The nanobody covered a largely helical surface of ribonuclease VapC from the Microgenomates group, where charged and nonpolar side chains mingled along the helices and adjoining loops. All structures and effects on binding described here were computed, not measured, and may be mistaken.

Target sequence: MDKFLIDSDIIIWYLKGRDKEVQLLEELSRKGELFTSVVTIAEIRAGLTKDAKKIIRELKNIFKPLDITEEIAELTGEFKQKYKLDIADMFIAATAVVNKLTLVTYNKKHFSMPQIKLYSVSTPR

Starting nanobody: QVQLQESGGGLVQAGGSLRLSCAASGTISSIIFMGWYRQAPGKERELVAGILGMSGTDYADSVKSRFTISRDNAKNTVYLQMNSLKPEDTAVYYCAARSFRSPFERYWGQGTQVTVSS

Folding the sequences together gives this model.
Amino acid sequence: MDKFLIDSDIIIWYLKGRDKEVQLLEELSRKGELFTSVVTIAEIRAGLTKDAKKIIRELKNIFKPLDITEEIAELTGEFKQKYKLDIADMFIAATAVVNKLTLVTYNKKHFSMPQIKLYSVSTPR
Amino acid sequence: QVQLQESGGGLVQAGGSLRLSCAASGTISSIIFMGWYRQAPGKERELVAGILGMSGTDYADSVKSRFTISRDNAKNTVYLQMNSLKPEDTAVYYCAARSFRSPFERYWGQGTQVTVSS
């Protein structure tokens, strides 16, 4: 079964109920396991006001959270030096590489590293 | 195991108002999201307004400031107050819910027709 790392924008739109992301995540959940980074959890938590604890608890039951390890942090630094992109994106990239996950993101330009396996987002237009 | 029952659609003149209702029953304690979607003929279904948990409301840009989503916890009912209606708001409006138990499945109401005449 496949293993997917879901970027924050997709989870945020899923929470807000946008059809595209609800359908995408339904499809991915049939193909494999869903993961997220603790960096992504922090970004989502920063945007929540009421009910934040309940919502975060439920997200962790849907998307298995992955911690930043020393190995991930070191690879993040290498990516930051080489690609000079936002450090949060480099943490996501390193998490995907170290944990051998397929990254699901709309932001493909920021994840052009050859080590990254990207999921082709197939959405009706 | 969530059932949604919609009401309140109908025909209204442009500039008028309607209030849609969506009553939830069944295993409602696990609901994380309730919202209103609409689909006009020949168009894709779109999110109109939603409530995440008990707190976070969000709206499509096309209805912002004209529509208000609200919740009555005692009745387990979500409302869509639609003001300043325009012919372009004509659509079938659907209530939907998502639950923690089946987080990627959506429970849908039957749909209610809203028609705005000029």

Residues are numbered sequentially along each chain, without an antibody numbering scheme. Every mutation was in the nanobody, and each mutant was built on and compared with the reference, the best design up to that point.

Phe104→Met, in CDR3, was predicted to destabilize the complex severely. The phenylalanine had rested among the target's Tyr14, Leu25, Glu26, Ser29, Leu34 and Ile62, and with methionine the nanobody could not be placed reliably. Methionine is also nonpolar, but its flexible chain was probably a poor substitute for a broad, rigid ring.

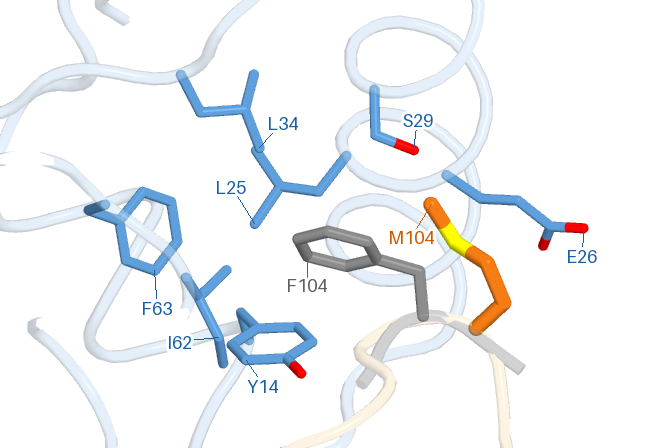
Phe104→Met among target Tyr14, Leu25, Leu34 and Ile62, with the old side chain gray, the new one orange and target residues blue. Dashes in these pictures mark polar contacts in a single prediction; the discussion ignores those that don't recur across predictions.

The combination of Ile32→Trp and Phe33→Gly in CDR1 with Arg106→Lys in CDR3 was far inferior by the score. Ile32 had touched the target's Glu58, Phe33 had covered Lys16 and Gly17, and Arg106 had formed a salt bridge with Asp19 while lying against Val22. No dependable binding mode emerged. Removing the Phe33 ring may have left a gap, but the three effects could not be separated.

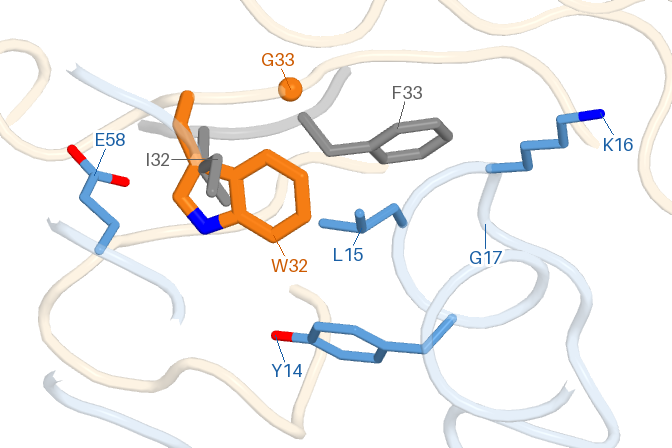
Ile32→Trp and Phe33→Gly, overlaid on the reference pose, near target Tyr14, Lys16, Gly17 and Glu58.

With Ile32→Met alone, the modelled interface improved. The side chain gave up its contact with the target's Glu58 and just reached Tyr14, while the nanobody's Asp58 gained a salt bridge with target Lys16. An unbranched chain may have let the loops settle more comfortably, although so light a contact explained little. This mutant became the reference.

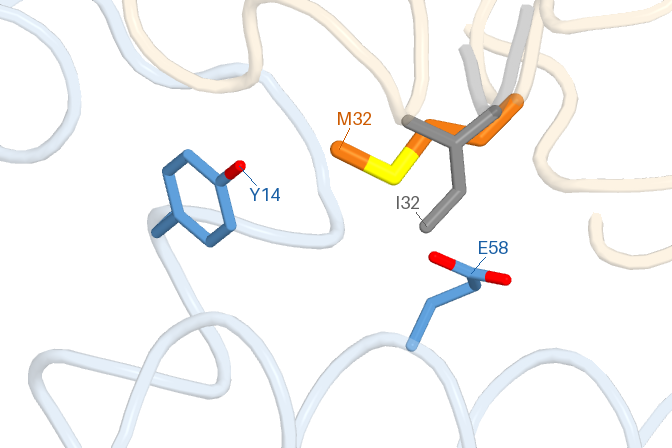
Ile32→Met beside target Tyr14 and Glu58.

Phe104→Lys made the modelled interface deteriorate sharply. The ring's contacts around the target's Tyr14, Leu25, Leu34 and Ile62 gave way to an uncertain placement of the whole nanobody. Although target Glu26 was nearby, a slender, charged side chain seemed ill suited to this mostly hydrophobic patch.

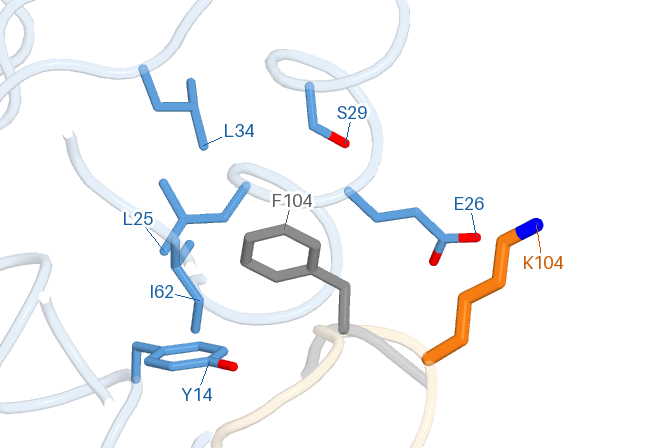
Phe104→Lys among target Tyr14, Leu25, Glu26, Leu34 and Ile62.

A mutant carrying Gly53→Lys and Met54→His in CDR2 and Phe100→Lys in CDR3 was predicted to destabilize the complex greatly. Lys53 found no lasting partner. His54 lay against the target's Asp51 and Lys54 but lacked the backbone hydrogen bond Met54 had made to Asp51. Where Phe100 had leaned on target Lys54 and Glu58, Lys100 only grazed Glu58. Elsewhere, the nanobody's Tyr37, Leu52 and Asp58 lost interactions with Asp19, Leu15 and Lys16, respectively. Neither new lysine formed a salt bridge to compensate.

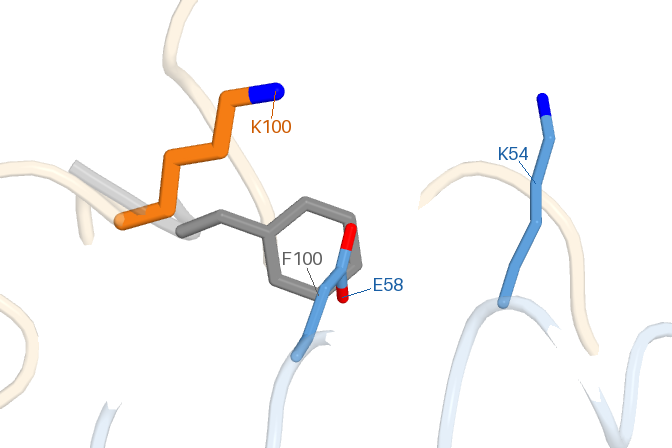
Phe100→Lys beside target Lys54 and Glu58.

Phe33→Met, Ser55→Leu and Phe100→Tyr together were much inferior by the score. The two phenylalanines had met the target at Lys16 and Gly17 and at Lys54 and Glu58, while Ser55 in CDR2 had skimmed the loop from Thr49 to Asp51. The mutant had no trustworthy pose. Leucine may have been too bulky beside that polar loop, though either change to a ring could also have mattered.

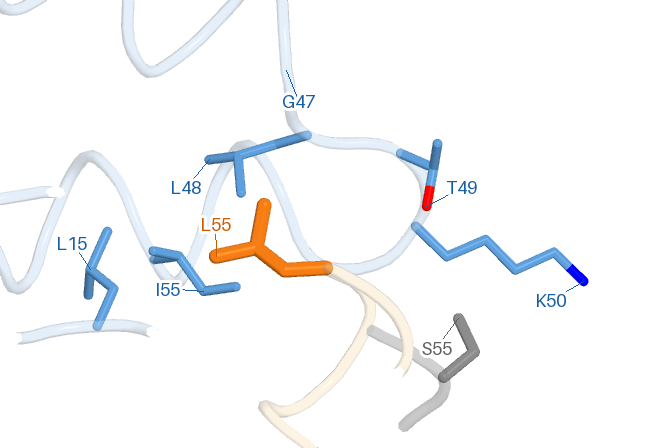
Ser55→Leu, overlaid on the reference pose, near target Leu48, Thr49 and Lys50.

When Phe100→Arg, Pro103→Met and Phe104→Leu were combined in CDR3, the modelled interface deteriorated badly. Pro103 had touched the target's Ile62 and made a backbone hydrogen bond to Tyr14, and the phenylalanines had supplied nonpolar contact on either side. Losing two rings and a stiffening proline plausibly undid the loop's fit, and its position on the target became uncertain.

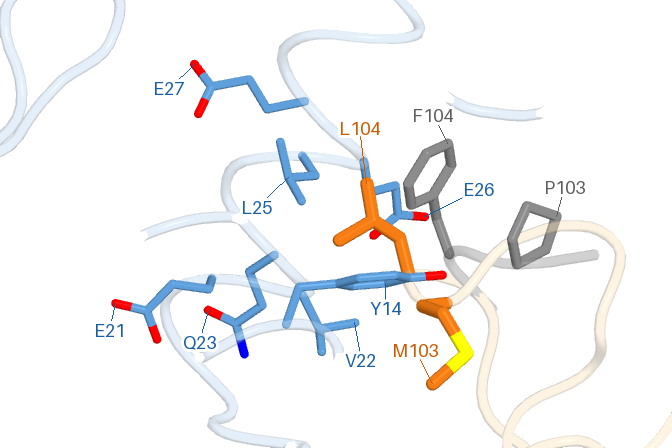
Phe104→Leu and Pro103→Met, overlaid on the reference pose, near target Tyr14, Val22, Leu25 and Glu26.

Ser55→Asp left the predicted stability essentially unchanged. Where serine had only brushed the target loop, aspartate formed a hydrogen bond with Thr49 and lay against Lys50. The cost of drawing a carboxylate partly out of water may have cancelled the benefit. The reference kept its serine.

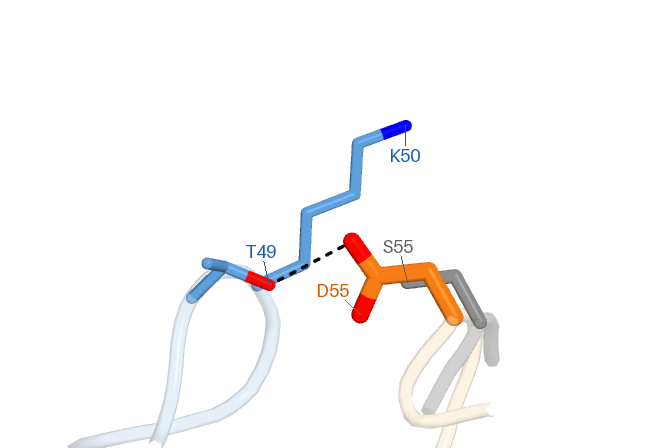
Ser55→Asp beside target Thr49 and Lys50.

Ser29→Thr in CDR1, Asp58→Arg in CDR2 and Phe104→Tyr were jointly predicted to destabilize the complex strongly. The nanobody's Ser29 had been only marginally in contact with target Lys54, but Asp58 had paired with Lys16 and Phe104 had occupied the hydrophobic patch. No convincing pose remained. Arginine could have repelled Lys16, or the tyrosine hydroxyl could have been hard to accommodate.

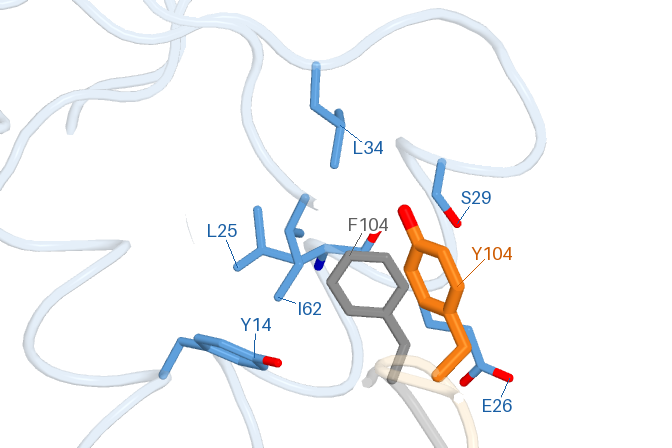
Phe104→Tyr, overlaid on the reference pose, among target Tyr14, Leu25, Leu34 and Ile62.

Met32→Ala was inferior by the score. Methionine's light touch on the target's Tyr14 disappeared, and alanine made no consistent contact in its place. Since isoleucine had also fared less well than methionine, this position appeared to benefit from a long, flexible side chain able to reach the tyrosine.

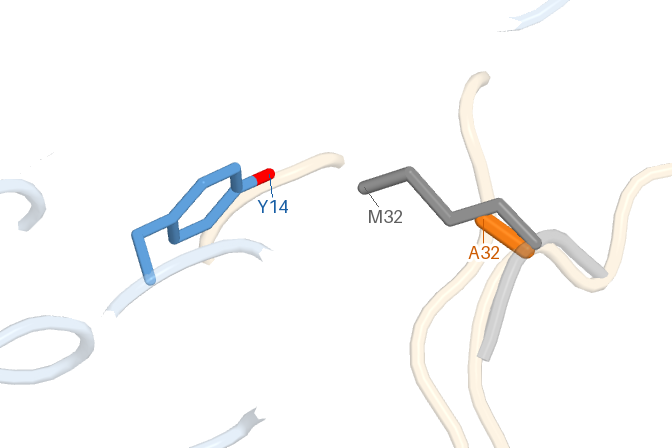
Met32→Ala beside target Tyr14.

The set Ser55→Met, Asp58→Gln and Arg106→His caused a large deterioration of the modelled interface. It removed the residues that had formed salt bridges with the target's Lys16 and Asp19, and put a long nonpolar chain at the position next to Thr49. The resulting pose was unreliable. Histidine, shorter than arginine and usually neutral, would be a weak partner for Asp19, but its share of the loss was unknown.

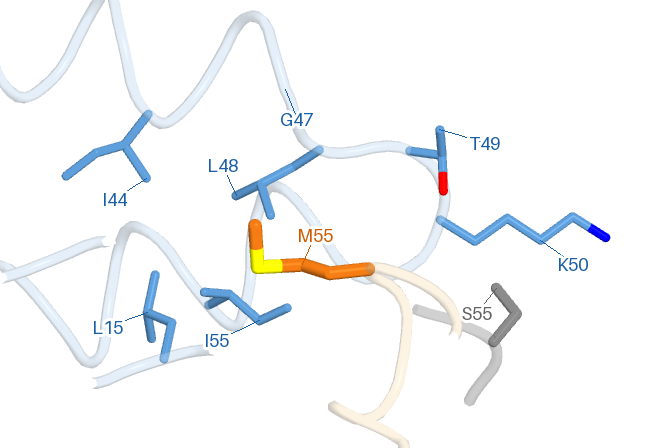
Ser55→Met, overlaid on the reference pose, near target Leu48, Thr49 and Lys50.

Phe33→Thr, Ser55→Asn and Phe100→Asp, made together, came out far inferior by the score. Small polar groups replaced the rings that had covered the target's Lys16, Gly17, Lys54 and Glu58, and the complex could not be modelled with confidence. Asp100 may also have been repelled by Glu58. Asparagine at 55 was a less likely cause, since the similarly sized aspartate had been tolerated.

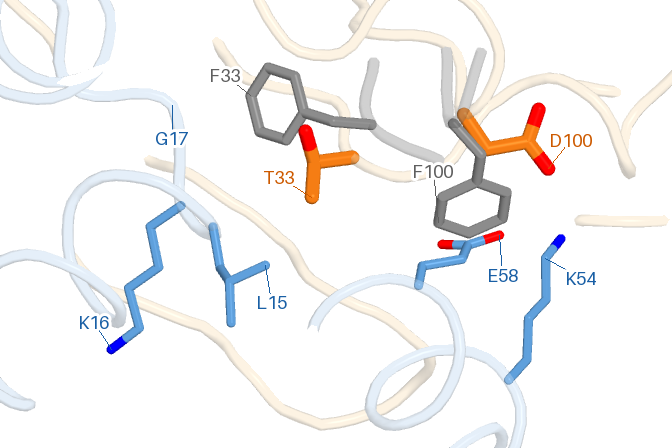
Phe33→Thr and Phe100→Asp near target Lys16, Gly17, Lys54 and Glu58.

The mutant with Ser29→Ala, Leu52→Ile and Arg98→Leu was predicted to destabilize the complex. Ala29 grazed the target's Lys54 as serine had. In CDR2, Leu52 had fitted against target Leu15 and Ile55, whereas Ile52 touched them only lightly. In CDR3, Leu98 contacted Tyr14 and Leu15 but could not reproduce arginine's hydrogen bonds to their backbone. The framework contacts shifted too: Tyr37 gained a hydrogen bond to the target's Arg18 backbone, but Tyr37 and Arg45 lost interactions with Asp19, and Leu47 left Gly17. No single mutation could be blamed.

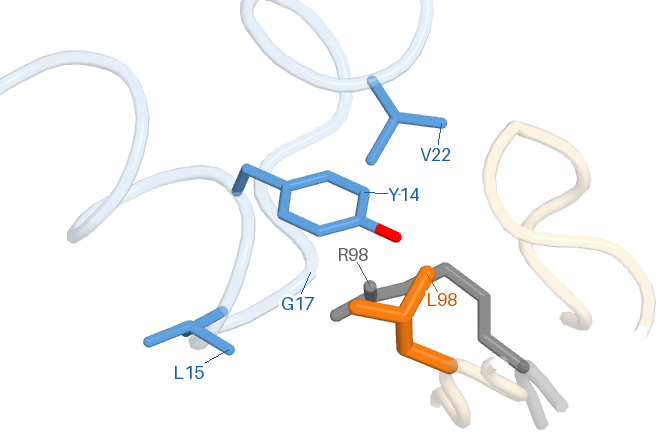
Arg98→Leu near target Tyr14, Leu15, Gly17 and Val22.

On its own, Phe104→Leu made the modelled interface deteriorate steeply. Leucine offered a smaller, branched surface to the patch formed by the target's Tyr14, Leu25, Leu34 and Ile62, and no well-defined pose resulted. Together with the methionine and lysine mutants, this suggested that the patch needed the size and flatness of the ring as well as its hydrophobicity.

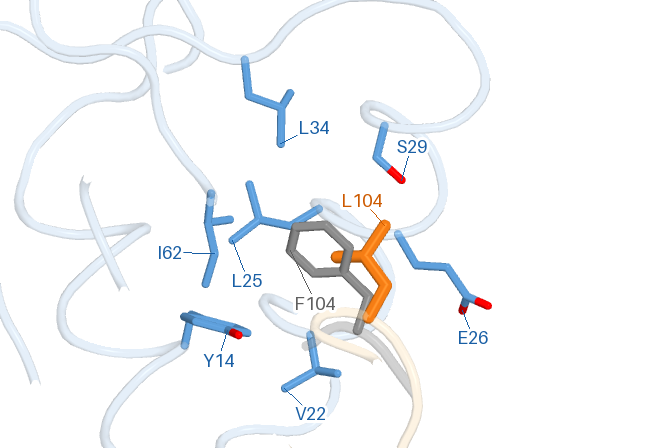
Phe104→Leu, overlaid on the reference pose, among target Tyr14, Leu25, Leu34 and Ile62.

Combining Asp58→Ser, Pro103→Gly and Arg106→Gln gave a mutant that was greatly inferior by the score. The charges that had paired with the target's Lys16 and Asp19 were gone, as was the proline ring that had met Ile62, and the nanobody's placement was doubtful. Glycine may additionally have loosened the backbone next to Phe104.

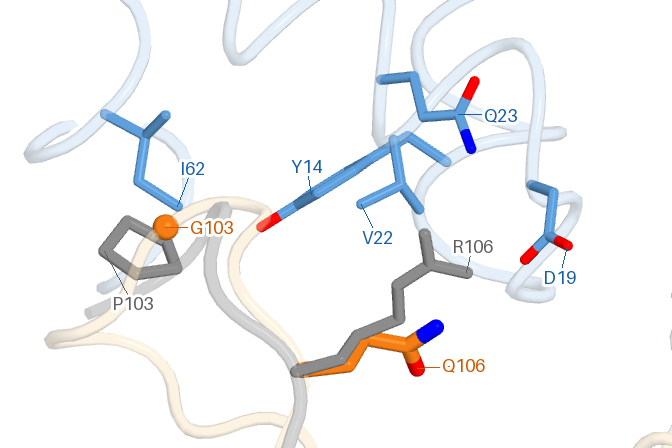
Arg106→Gln and Pro103→Gly, overlaid on the reference pose, near target Tyr14, Asp19, Val22 and Ile62.

Ser55→Asp, Asp58→Asn and Arg98→Leu together were predicted to stabilize the complex substantially. Asp55 again formed a hydrogen bond with the target's Thr49 and lay along Lys50. Asn58 stayed against Lys16 without the salt bridge, and Leu98 kept arginine's contact with Val22 while giving up those with Tyr14 and Leu15. The nanobody's Ser29 gained a backbone hydrogen bond to target Lys54, and Leu47 lost touch with Gly17.

Leucine may have spared the cost of burying a charge beside nonpolar residues. However, it had also appeared in an inferior mutant, and Asp55 alone had been neutral, so the gain could be credited only to the set. All three mutations entered the reference.

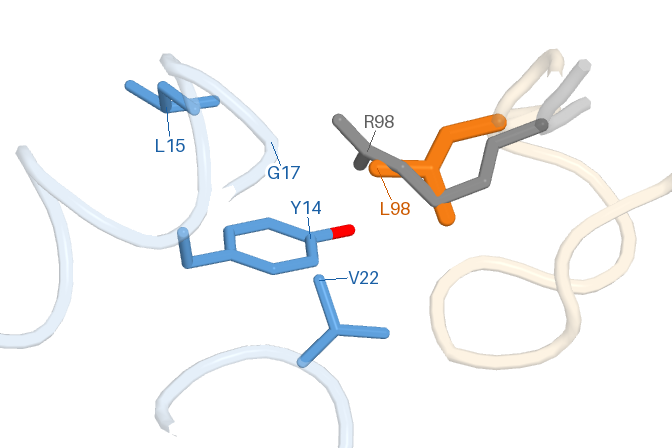
Arg98→Leu with target Tyr14, Leu15, Gly17 and Val22.

With Asn58→Phe, Leu98→Gly and Phe104→Gly, the modelled interface deteriorated drastically. A bulky ring replaced the amide beside the target's Lys16, and the glycines removed the side chains that had covered Val22 and the hydrophobic patch, where Phe104 had by then also reached Phe63. No credible pose was found. Given the earlier single mutants, losing Phe104 was probably enough to account for this.

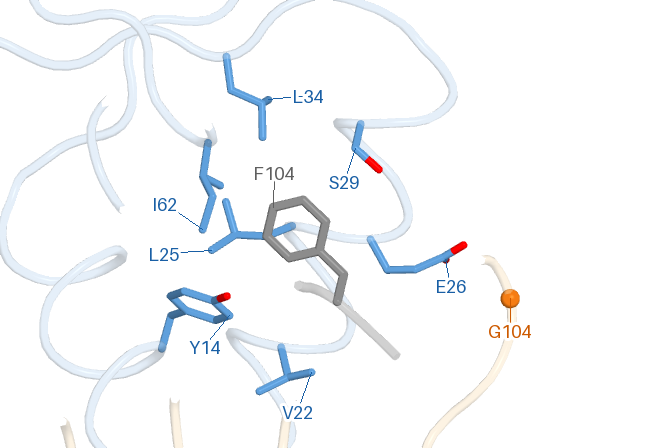
Phe104→Gly, overlaid on the reference pose, among target Tyr14, Leu25, Leu34 and Ile62.

Met54→Glu was about level with the reference by the score. Glutamate preserved the backbone hydrogen bond and contact with the target's Asp51 and added a salt bridge to Lys50. However, both it and the nanobody's Asp55 now sat close to the negative charge of Asp51. Attraction and repulsion may have balanced, and methionine was retained.

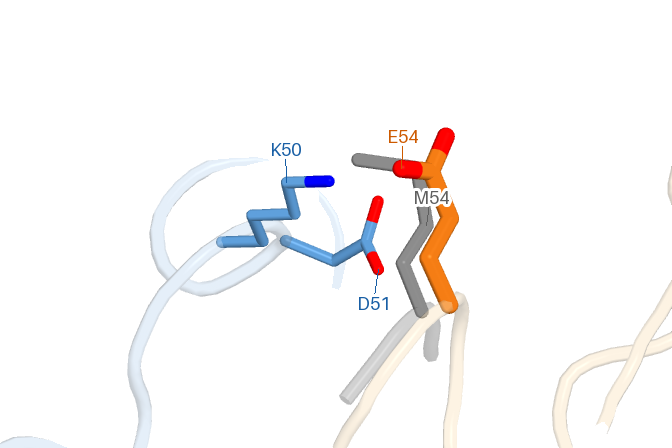
Met54→Glu beside target Lys50 and Asp51.

The best design overall carried Ile32→Met, Ser55→Asp, Asp58→Asn and Arg98→Leu. It was far superior to the starting nanobody by the score, although its interface was predicted with only moderate confidence.

Final nanobody: QVQLQESGGGLVQAGGSLRLSCAASGTISSIMFMGWYRQAPGKERELVAGILGMDGTNYADSVKSRFTISRDNAKNTVYLQMNSLKPEDTAVYYCAALSFRSPFERYWGQGTQVTVSS

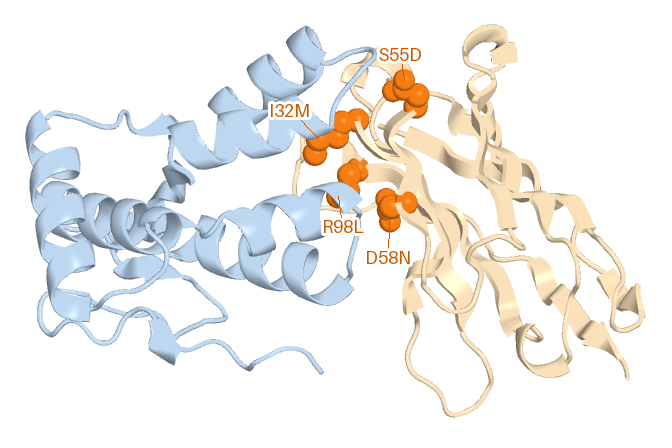
The final complex, with the target pale blue, the nanobody pale orange and the side chains that differ from the start as orange spheres.

Above all, the predictions favored phenylalanine at nanobody position 104, against the target's Tyr14, Leu25, Leu34 and Ile62, where methionine, leucine and lysine each caused a large loss. At 32 they preferred methionine, reaching Tyr14, to isoleucine or alanine. They also favored, as a set, aspartate at 55 beside Thr49, a neutral amide at 58 beside Lys16, and leucine at 98 against Val22.

The best model kept the nanobody's Phe33, Leu52, Phe100 and Pro103 for nonpolar contact and Arg106 for a salt bridge with target Asp19, though these were only ever changed alongside other residues. Framework Tyr37 and Arg45, which held the target's Gly17 and Asp19, were never varied. The predictions argued against trading interface rings for small or charged side chains, and showed no benefit from a further acidic residue near target Asp51, even one that gained a salt bridge.